Designing a minibinder against a Sphingobacterium lumazine-binding protein

The target is a lumazine-binding protein from Sphingobacterium, possibly a single domain of it.

Target sequence: MKTLVKTFVATAMIAISTCSMASVKPEERNLITADLAIDEYVGAMTEGQVANLDRLFTSDFNQKICGKQDLNHSRSEMIEFLKKQKGIKMNCKTTTQIVEELPDYAIAKVTMQFDGFSKTDLITLVKENGAWKISKSVNSYK

Starting binder sequence: NEIIELIKKLTPYELGELLDQILFMIFRLIKKTKDKEEKEKLEKAKKAIREAMNAPPPKRKEAFPDIIELFSDEILPKILKKIKAILGED

Folding the sequences together gives this model.
């Protein structure tokens, strides 16, 4: 019965590994680094990825366009907008750059380059209770 | 129509900027609008603007007249103001 015992042990080890992997749900992810929060934001803005929106933004989040008009959106307006574009991909090349990074504070520049125009999103990130969140977004055009 | 004539003066870059600013305005308007028919037109305009932004520049210009037809007489002056601001014609 040595062959049967070896087969059973191998199956059990595969099942243990699969079970460990299968128990991780993607919709509730801790954003333990600024980079993870930036990636989640970019995925929401350009790829229609909406799994972590409630964790992504501070309670006082605000978005605006820098310039000639006072256009702004609250946290709830931003989340509702992003949820309504779930699964929609924007045809742009996105680049990110951390401009400033401190232990509990960061500033990142997200550039979305479309064919024939681009926009730059300057985001402020803060760490609250061990999780990084976006507190402000300011859009501008080149 | 004045809006259509001014659109002809925009560069491809300026038209992209205009579409993004209109998109920014629309999602606030959809939240505020109670009339079902107008809300449906704004949702259609939002989708058309996103499609135009994802398209090459000539397609953006071709799409704009159909997008404009979806806006009410109360919204059109706001769009005209944005176009004039982009052109520097306040």
């Amino acid at each position: 019965m040595k062959t049967l015992v070896k087969t059973f042990v191998a199956t059990a080890m595969i099942a243990i590994s699969t079970c460990s992997m299968a128990s991780v749900k993607p919709e509730e992810r801790n954003l333990i680094t600024a980079d993870l929060a930036i990636d989640e934001y970019v995925g929401a803005m350009t790829e229609g990825q909406v799994a972590n929106l409630d964790r992504l933004f501070t309670s006082d989040f605000n978005q605006k366009i820098c310039g000639k008009q006072d256009l702004n959106h609250s946290r709830s307006e931003m989340i509702e907008f992003l949820k309504k574009q779930k699964g929609i991909k924007m045809n742009c090349k996105t680049t990110t750059q951390i401009v400033e990074e401190l232990p509990d504070y960061a500033i990142a520049k997200v550039t979305m380059q479309f064919d024939g125009f681009s926009k730059t999103d300057l985001i402020t990130l803060v760490k609250e209770n061990g999780a990084w969140k976006i507190s402000k977004s300011v859009n501008s055009y080149k | 129509n004045e809006i259509i004539e001014l659109i002809k003066k925009l560069t491809p870059y300026e038209l992209g900027e205009l579409l993004d600013q209109i998109l920014f305005m629309i999602f606030r308007l959809i939240k505020k609008t109670k009339d079902k028919e107008e809300k449906e037109k704004l949702e259609k305009a939002k989708k058309a603007i996103r499609e135009a932004m994802n398209a090459p520049p000539p397609k953006r210009k071709e799409a704009f007249p159909d997008i404009i037809e979806l806006f009410s007489d109360e919204i059109l002056p706001k769009i005209l103001k944005k176009i004039k601001a982009i052109l520097g014609e306040d």

All structures and binding outcomes here are computed predictions, not measurements.

When introduced into the starting binder, our first incumbent, G16→H + R50→V is predicted to impair binding severely. Binder G16, in helix 2, originally just grazes target F117, while R50, in helix 3, lies against target F81 and hydrogen-bonds to Q85. Valine cannot make that bond, and histidine adds bulk where there was no side chain. The variant cannot be placed reliably, so either swap could be responsible.

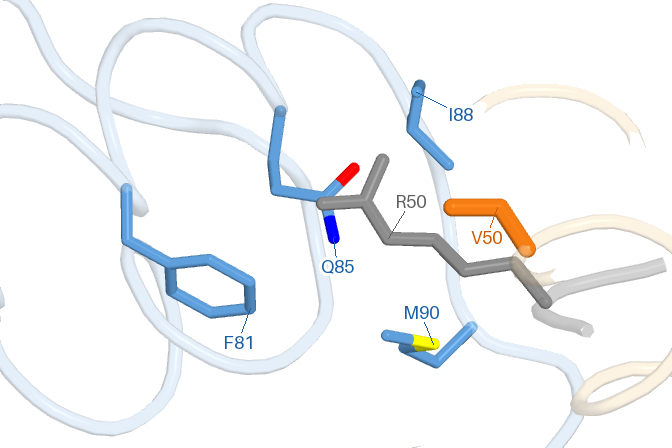
R50→V near target F81, Q85, I88 and M90, with the old side chain gray, the new one orange and target residues blue. Only one of the repeated predictions is pictured each time, with dashes for its possible hydrogen bonds; the text goes by what most predictions agree on, which may be fewer bonds.

If the binder undergoes K81→R + A85→I, its complex is expected to form far less readily. Both positions lie in binder helix 5, where K81 has no lasting target contact and A85 only brushes target K68. The variant has no dependable modelled position, and these sparse contacts do not explain the loss.

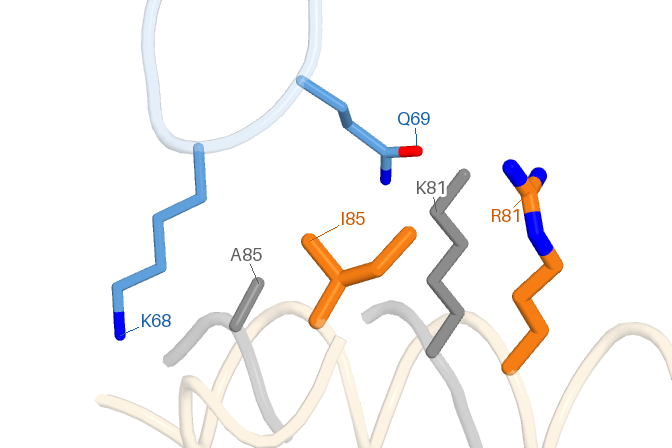
K81→R + A85→I, with target K68 and Q69.

With L23→M + K46→R, predicted engagement of the target intensifies greatly. In binder helix 2, L23 has no stable target contact, but the flexible methionine reaches target F81. In helix 3, K46 only skims target F81 and K84, whereas arginine rests against K84 and hydrogen-bonds to Q85. Both swaps plausibly tighten the fit against this target helix, and the pair is carried forward as the new incumbent.

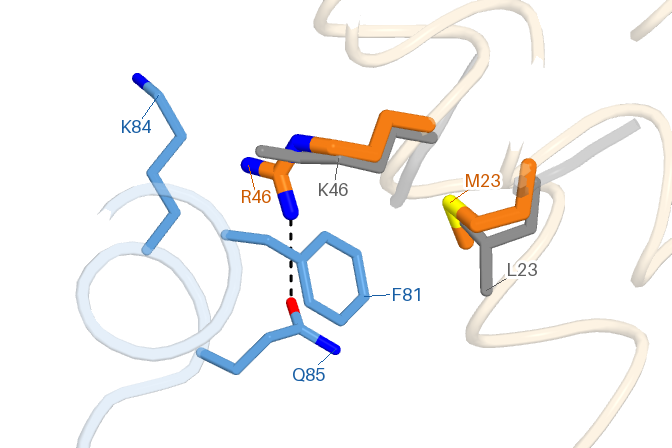
L23→M + K46→R, with target F81, K84 and Q85.

In terms of predicted binding, Y13→L + M53→W is a setback from the incumbent. Binder Y13, in helix 2, contacts target F117 and hydrogen-bonds to S118 and the K142 backbone; leucine keeps only packing, against Y141 and K142. Tryptophan turns binder M53's light touch in helix 3 into contact with target M90, F114, F117 and K119, but binder D20 stops packing against K119. The extra bulk may disturb its neighbours.

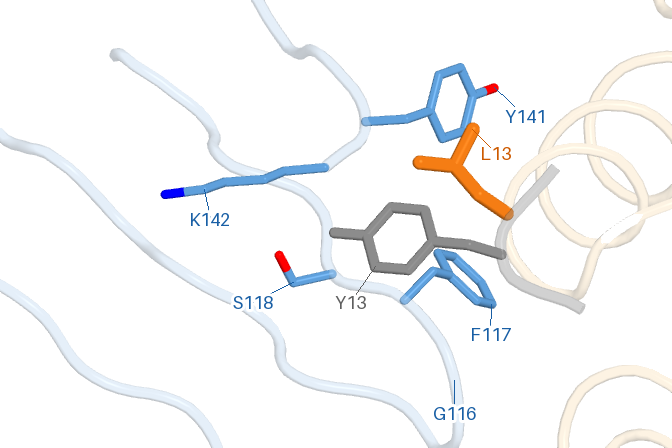
Y13→L, with target G116, F117, S118, Y141 and K142.

Introducing G16→F + R46→Y is predicted to weaken binding sharply. Binder Y46 preserves arginine's contact with target K84 and its bond to Q85. Unlike glycine, F16 presses into target F114, F117 and Y141. The binder shifts, and its Y13 loses its bonds to target S118. A ring at 16 may wedge the partners out of position, which would also fit the histidine result.

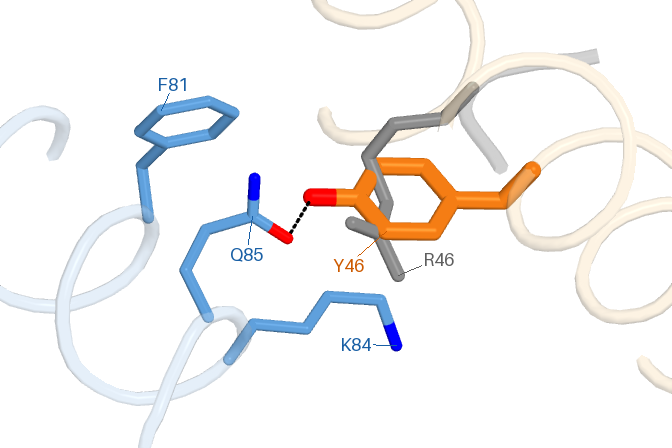
R46→Y, with target F81, K84 and Q85.

If the binder takes on E17→Y + P57→N, the complex should form much less readily, according to the prediction. Binder E17, in helix 2, touches target Y141; tyrosine also reaches G67 and bonds to the K68 backbone. In helix 4, N57 keeps proline's contact with target D115 and adds a backbone hydrogen bond. Meanwhile, binder Y13 loses its hold on target F117 and S118. New contacts can come at the expense of established ones.

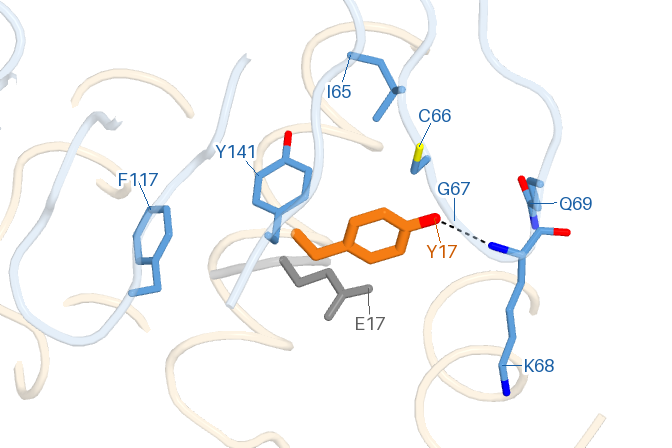
E17→Y, with target residues including G67, K68, F117 and Y141.

For the E17→L + Q21→M variant, modelled engagement wanes steeply. In the incumbent, both helix 2 residues lean on target Y141, and Q21 also meets L71. No trustworthy arrangement emerges for the variant. This partly exposed edge may prefer polar side chains, though the swaps cannot be judged separately.

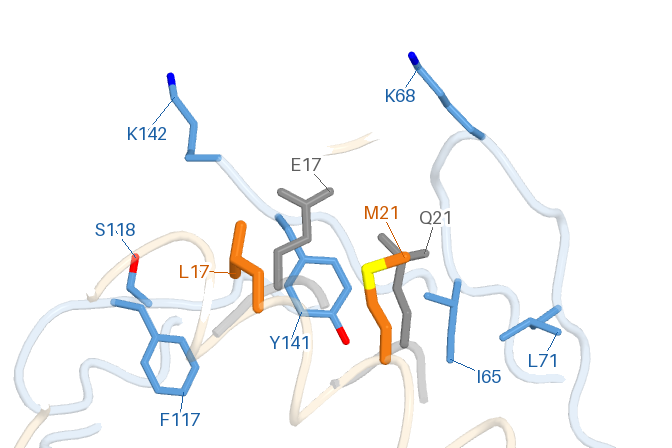
E17→L + Q21→M, with target residues including L71 and Y141.

As far as predicted binding goes, F27→V + R60→Q falls far behind the incumbent. Binder F27, in helix 2, spreads over target E77, E80 and F81, while R60, in helix 4, bonds to the target D115 backbone. Both replacements are shorter and may lose that reach, but the modelled complex is too uncertain to tell.

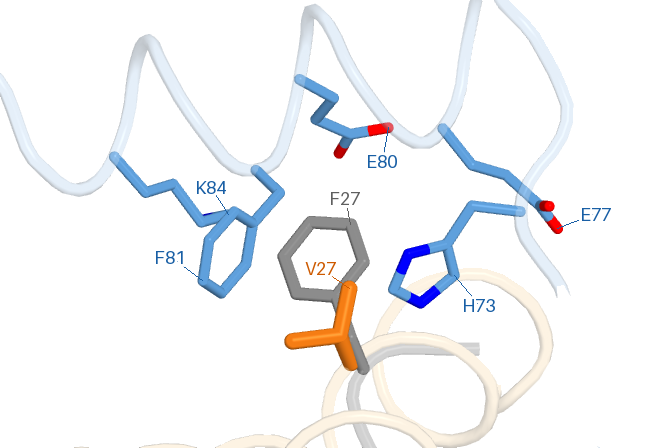
F27→V, laid onto the earlier design's pose, with target H73, E77, E80, F81 and K84.

When introduced into the incumbent, R46→Y + L87→F is predicted to improve binding. Binder Y46 retains arginine's contacts with target K84 and Q85 and adds F81, which binder F24 now meets too. Tyrosine offers both a ring for packing and a hydroxyl for hydrogen bonding. Binder position 87, in helix 5, makes no consistent target contact before or after, although an indirect contribution is possible. Both swaps join the incumbent, and the result points to F16 as the likelier problem in the earlier Y46 variant.

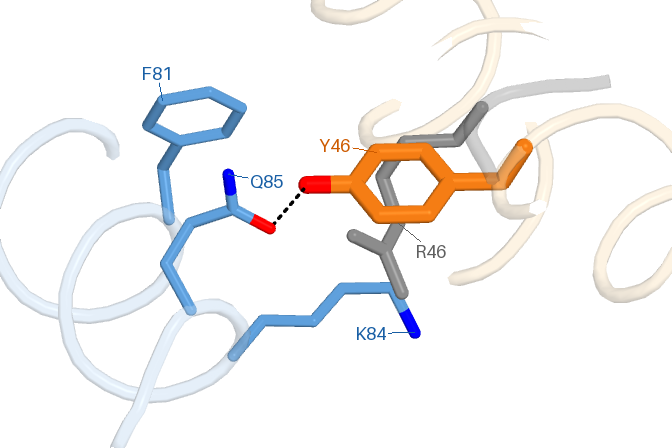
R46→Y, with target F81, K84 and Q85.

Should the binder undergo Q21→L + N54→K, its complex is expected to form far less readily. Binder Q21 touches target Y141, and N54, in helix 3, nestles against target M90 and N91, with hydrogen bonds involving both backbones. The variant finds no credible placement. Lysine may fit poorly where a compact amide sat, and this is another loss involving a hydrophobic residue at 21.

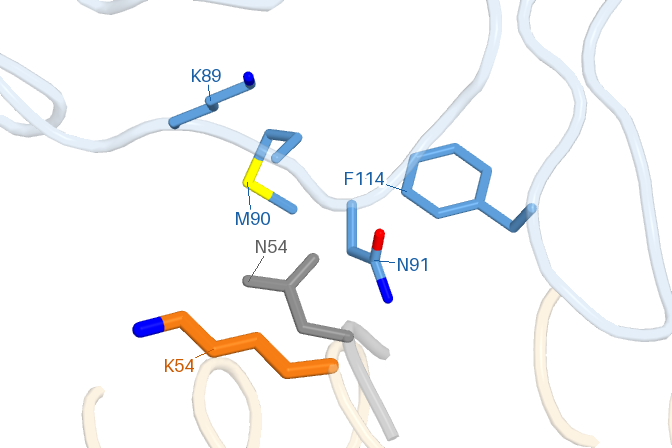
N54→K, laid onto the earlier design's pose, with target K89, M90, N91 and F114.

With F27→V + P57→A, computed engagement declines. Binder V27 still touches target E80, F81 and K84, as phenylalanine does, and A57 keeps proline's contact with target D115 while adding a backbone bond. Elsewhere, binder Y13 loses its bonds to target G116 and S118. Valine's smaller surface and poorer fit to a helix may matter in both V27 variants, but neither isolates it.

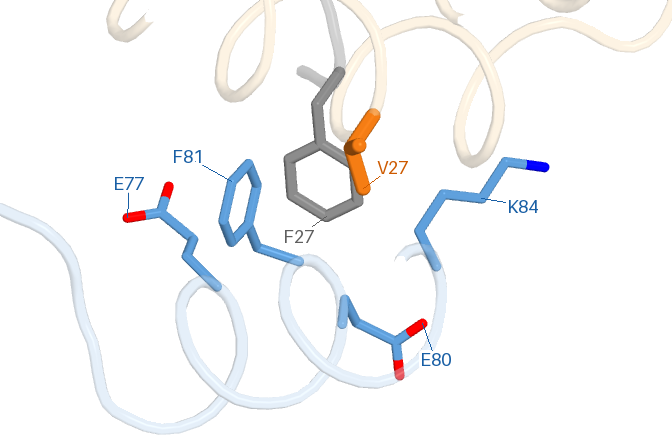
F27→V, with target E77, E80, F81 and K84.

In predicted binding, D20→Q + F24→V is a large retreat from the incumbent. Binder D20, in helix 2, forms a salt bridge with target K119 and a hydrogen bond with Y141. One turn along, F24 covers target H73, E77 and F81. The variant cannot be positioned with confidence, plausibly because it gives up a charge pair and a broad aromatic surface together.

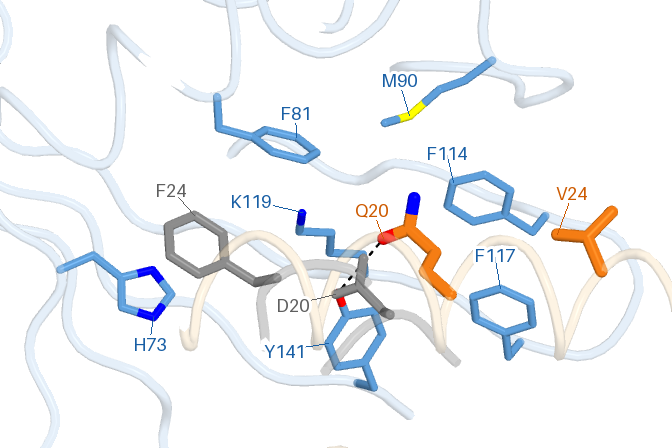
D20→Q + F24→V, with target residues including H73, F81, K119 and Y141.

Putting E43→Y + M53→F into the binder is predicted to impair binding greatly. Binder E43, in helix 3, forms a salt bridge with target K84, which the uncharged tyrosine scarcely reaches. Binder F53 adds target F117 to methionine's contacts with M90 and F114, while Y13 loses its bonds to target G116 and S118. The lost charge pair and crowding at 53 are both reasonable suspects.

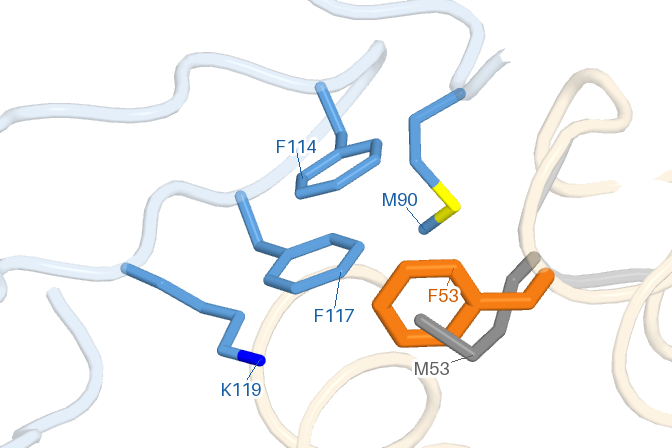
M53→F, with target M90, F114, F117 and K119.

If the binder undergoes Y13→H + Q21→K, the complex is expected to form more readily. Binder H13 keeps tyrosine's backbone bond to target G116 and its contact with F117, and lies against S118 and K142. The hydrogen bond to S118 disappears, so it seems dispensable. Binder K21 adds target L71 to glutamine's contact with Y141; lysine can lay its carbon chain on such residues while leaving its charge in water. The pair becomes the incumbent, with the credit undivided.

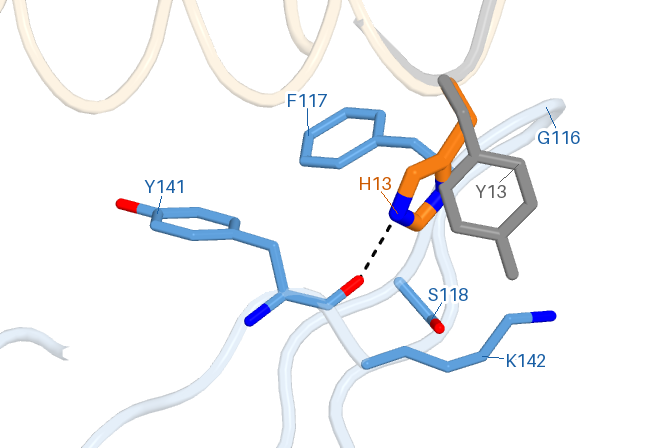
Y13→H, with target G116, F117, S118, Y141 and K142.

In the M53→Y + N54→Q variant, predicted engagement weakens. Where binder M53 only brushes target M90, F114 and F117, tyrosine packs against them and bonds to Y141. However, binder Q54 loses the bond from its own backbone to target N91, H13 loses its bond to target G116, and K21 leaves target Y141. Every aromatic tried at 53 adds contacts within a losing pair, suggesting limited room.

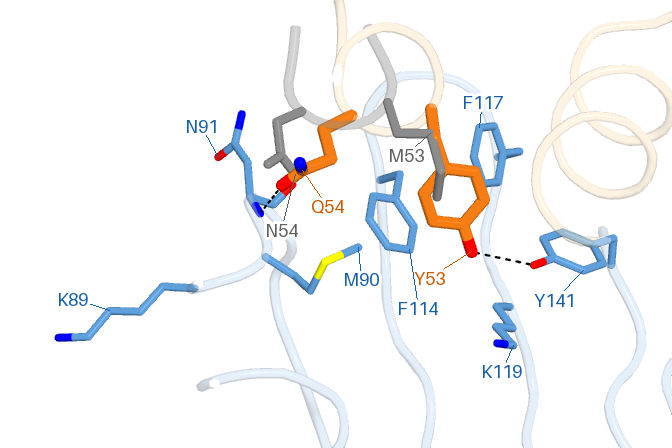
M53→Y + N54→Q, with target residues including M90, N91, F114, F117 and Y141.

For predicted binding, K21→E + N54→Q is a move backward from the incumbent. Binder E21 keeps lysine's contact with target Y141 but loses L71. Binder Q54 preserves asparagine's bonds to target N91 and also reaches F114. The lost L71 contact may matter, but Q54 appears in the previous loss too, so the cause remains open.

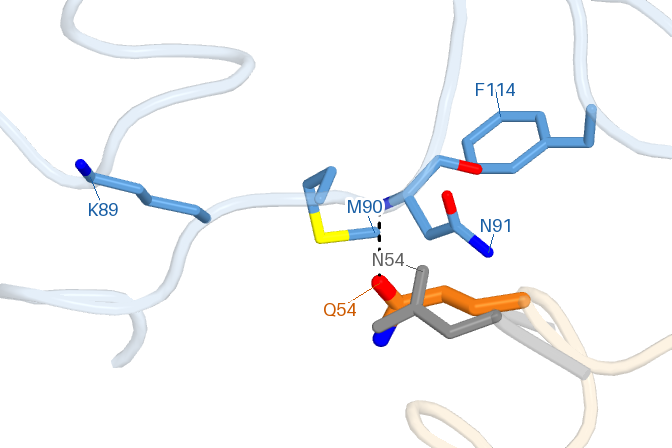
N54→Q, with target K89, M90, N91 and F114.

The best design overall carries Y13→H + Q21→K + L23→M + K46→Y + L87→F relative to the start. Its interface is modelled with confidence, and it is predicted to bind far better.

Final binder sequence: NEIIELIKKLTPHELGELLDKIMFMIFRLIKKTKDKEEKEKLEKAYKAIREAMNAPPPKRKEAFPDIIELFSDEILPKILKKIKAIFGED

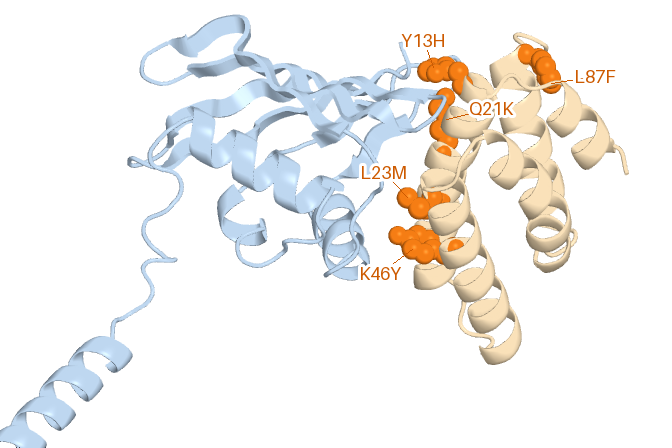
The final complex, with the target pale blue, the binder pale orange and side chains that differ from the start as orange spheres.

The predictions favor a binder that surrounds target F81 with hydrophobic and aromatic side chains, here M23, F24, F27 and Y46. Polar partners border this patch: binder Y46 and R50 bond to target Q85, while binder R28, K31 and E43 pair with target E77, E80 and K84, respectively.

Across the rest of the interface, they favor an acidic binder residue at 20 for target K119 and Y141, a long lysine at 21 for target L71 and Y141, and histidine at 13 beside target G116 and F117. A compact asparagine at binder 54 suits target N91, and P57 and R60 meet target D115.

They disfavor rings at binder 16 and 53, where glycine and methionine appear to fit, as well as hydrophobic replacements at 17 and 21, valine at 24, 27 or 50, and removal of the charges at 20 and 43. Because every swap comes paired, these preferences are inferences. Throughout, added contact seems to help only when the surrounding interface can accommodate it.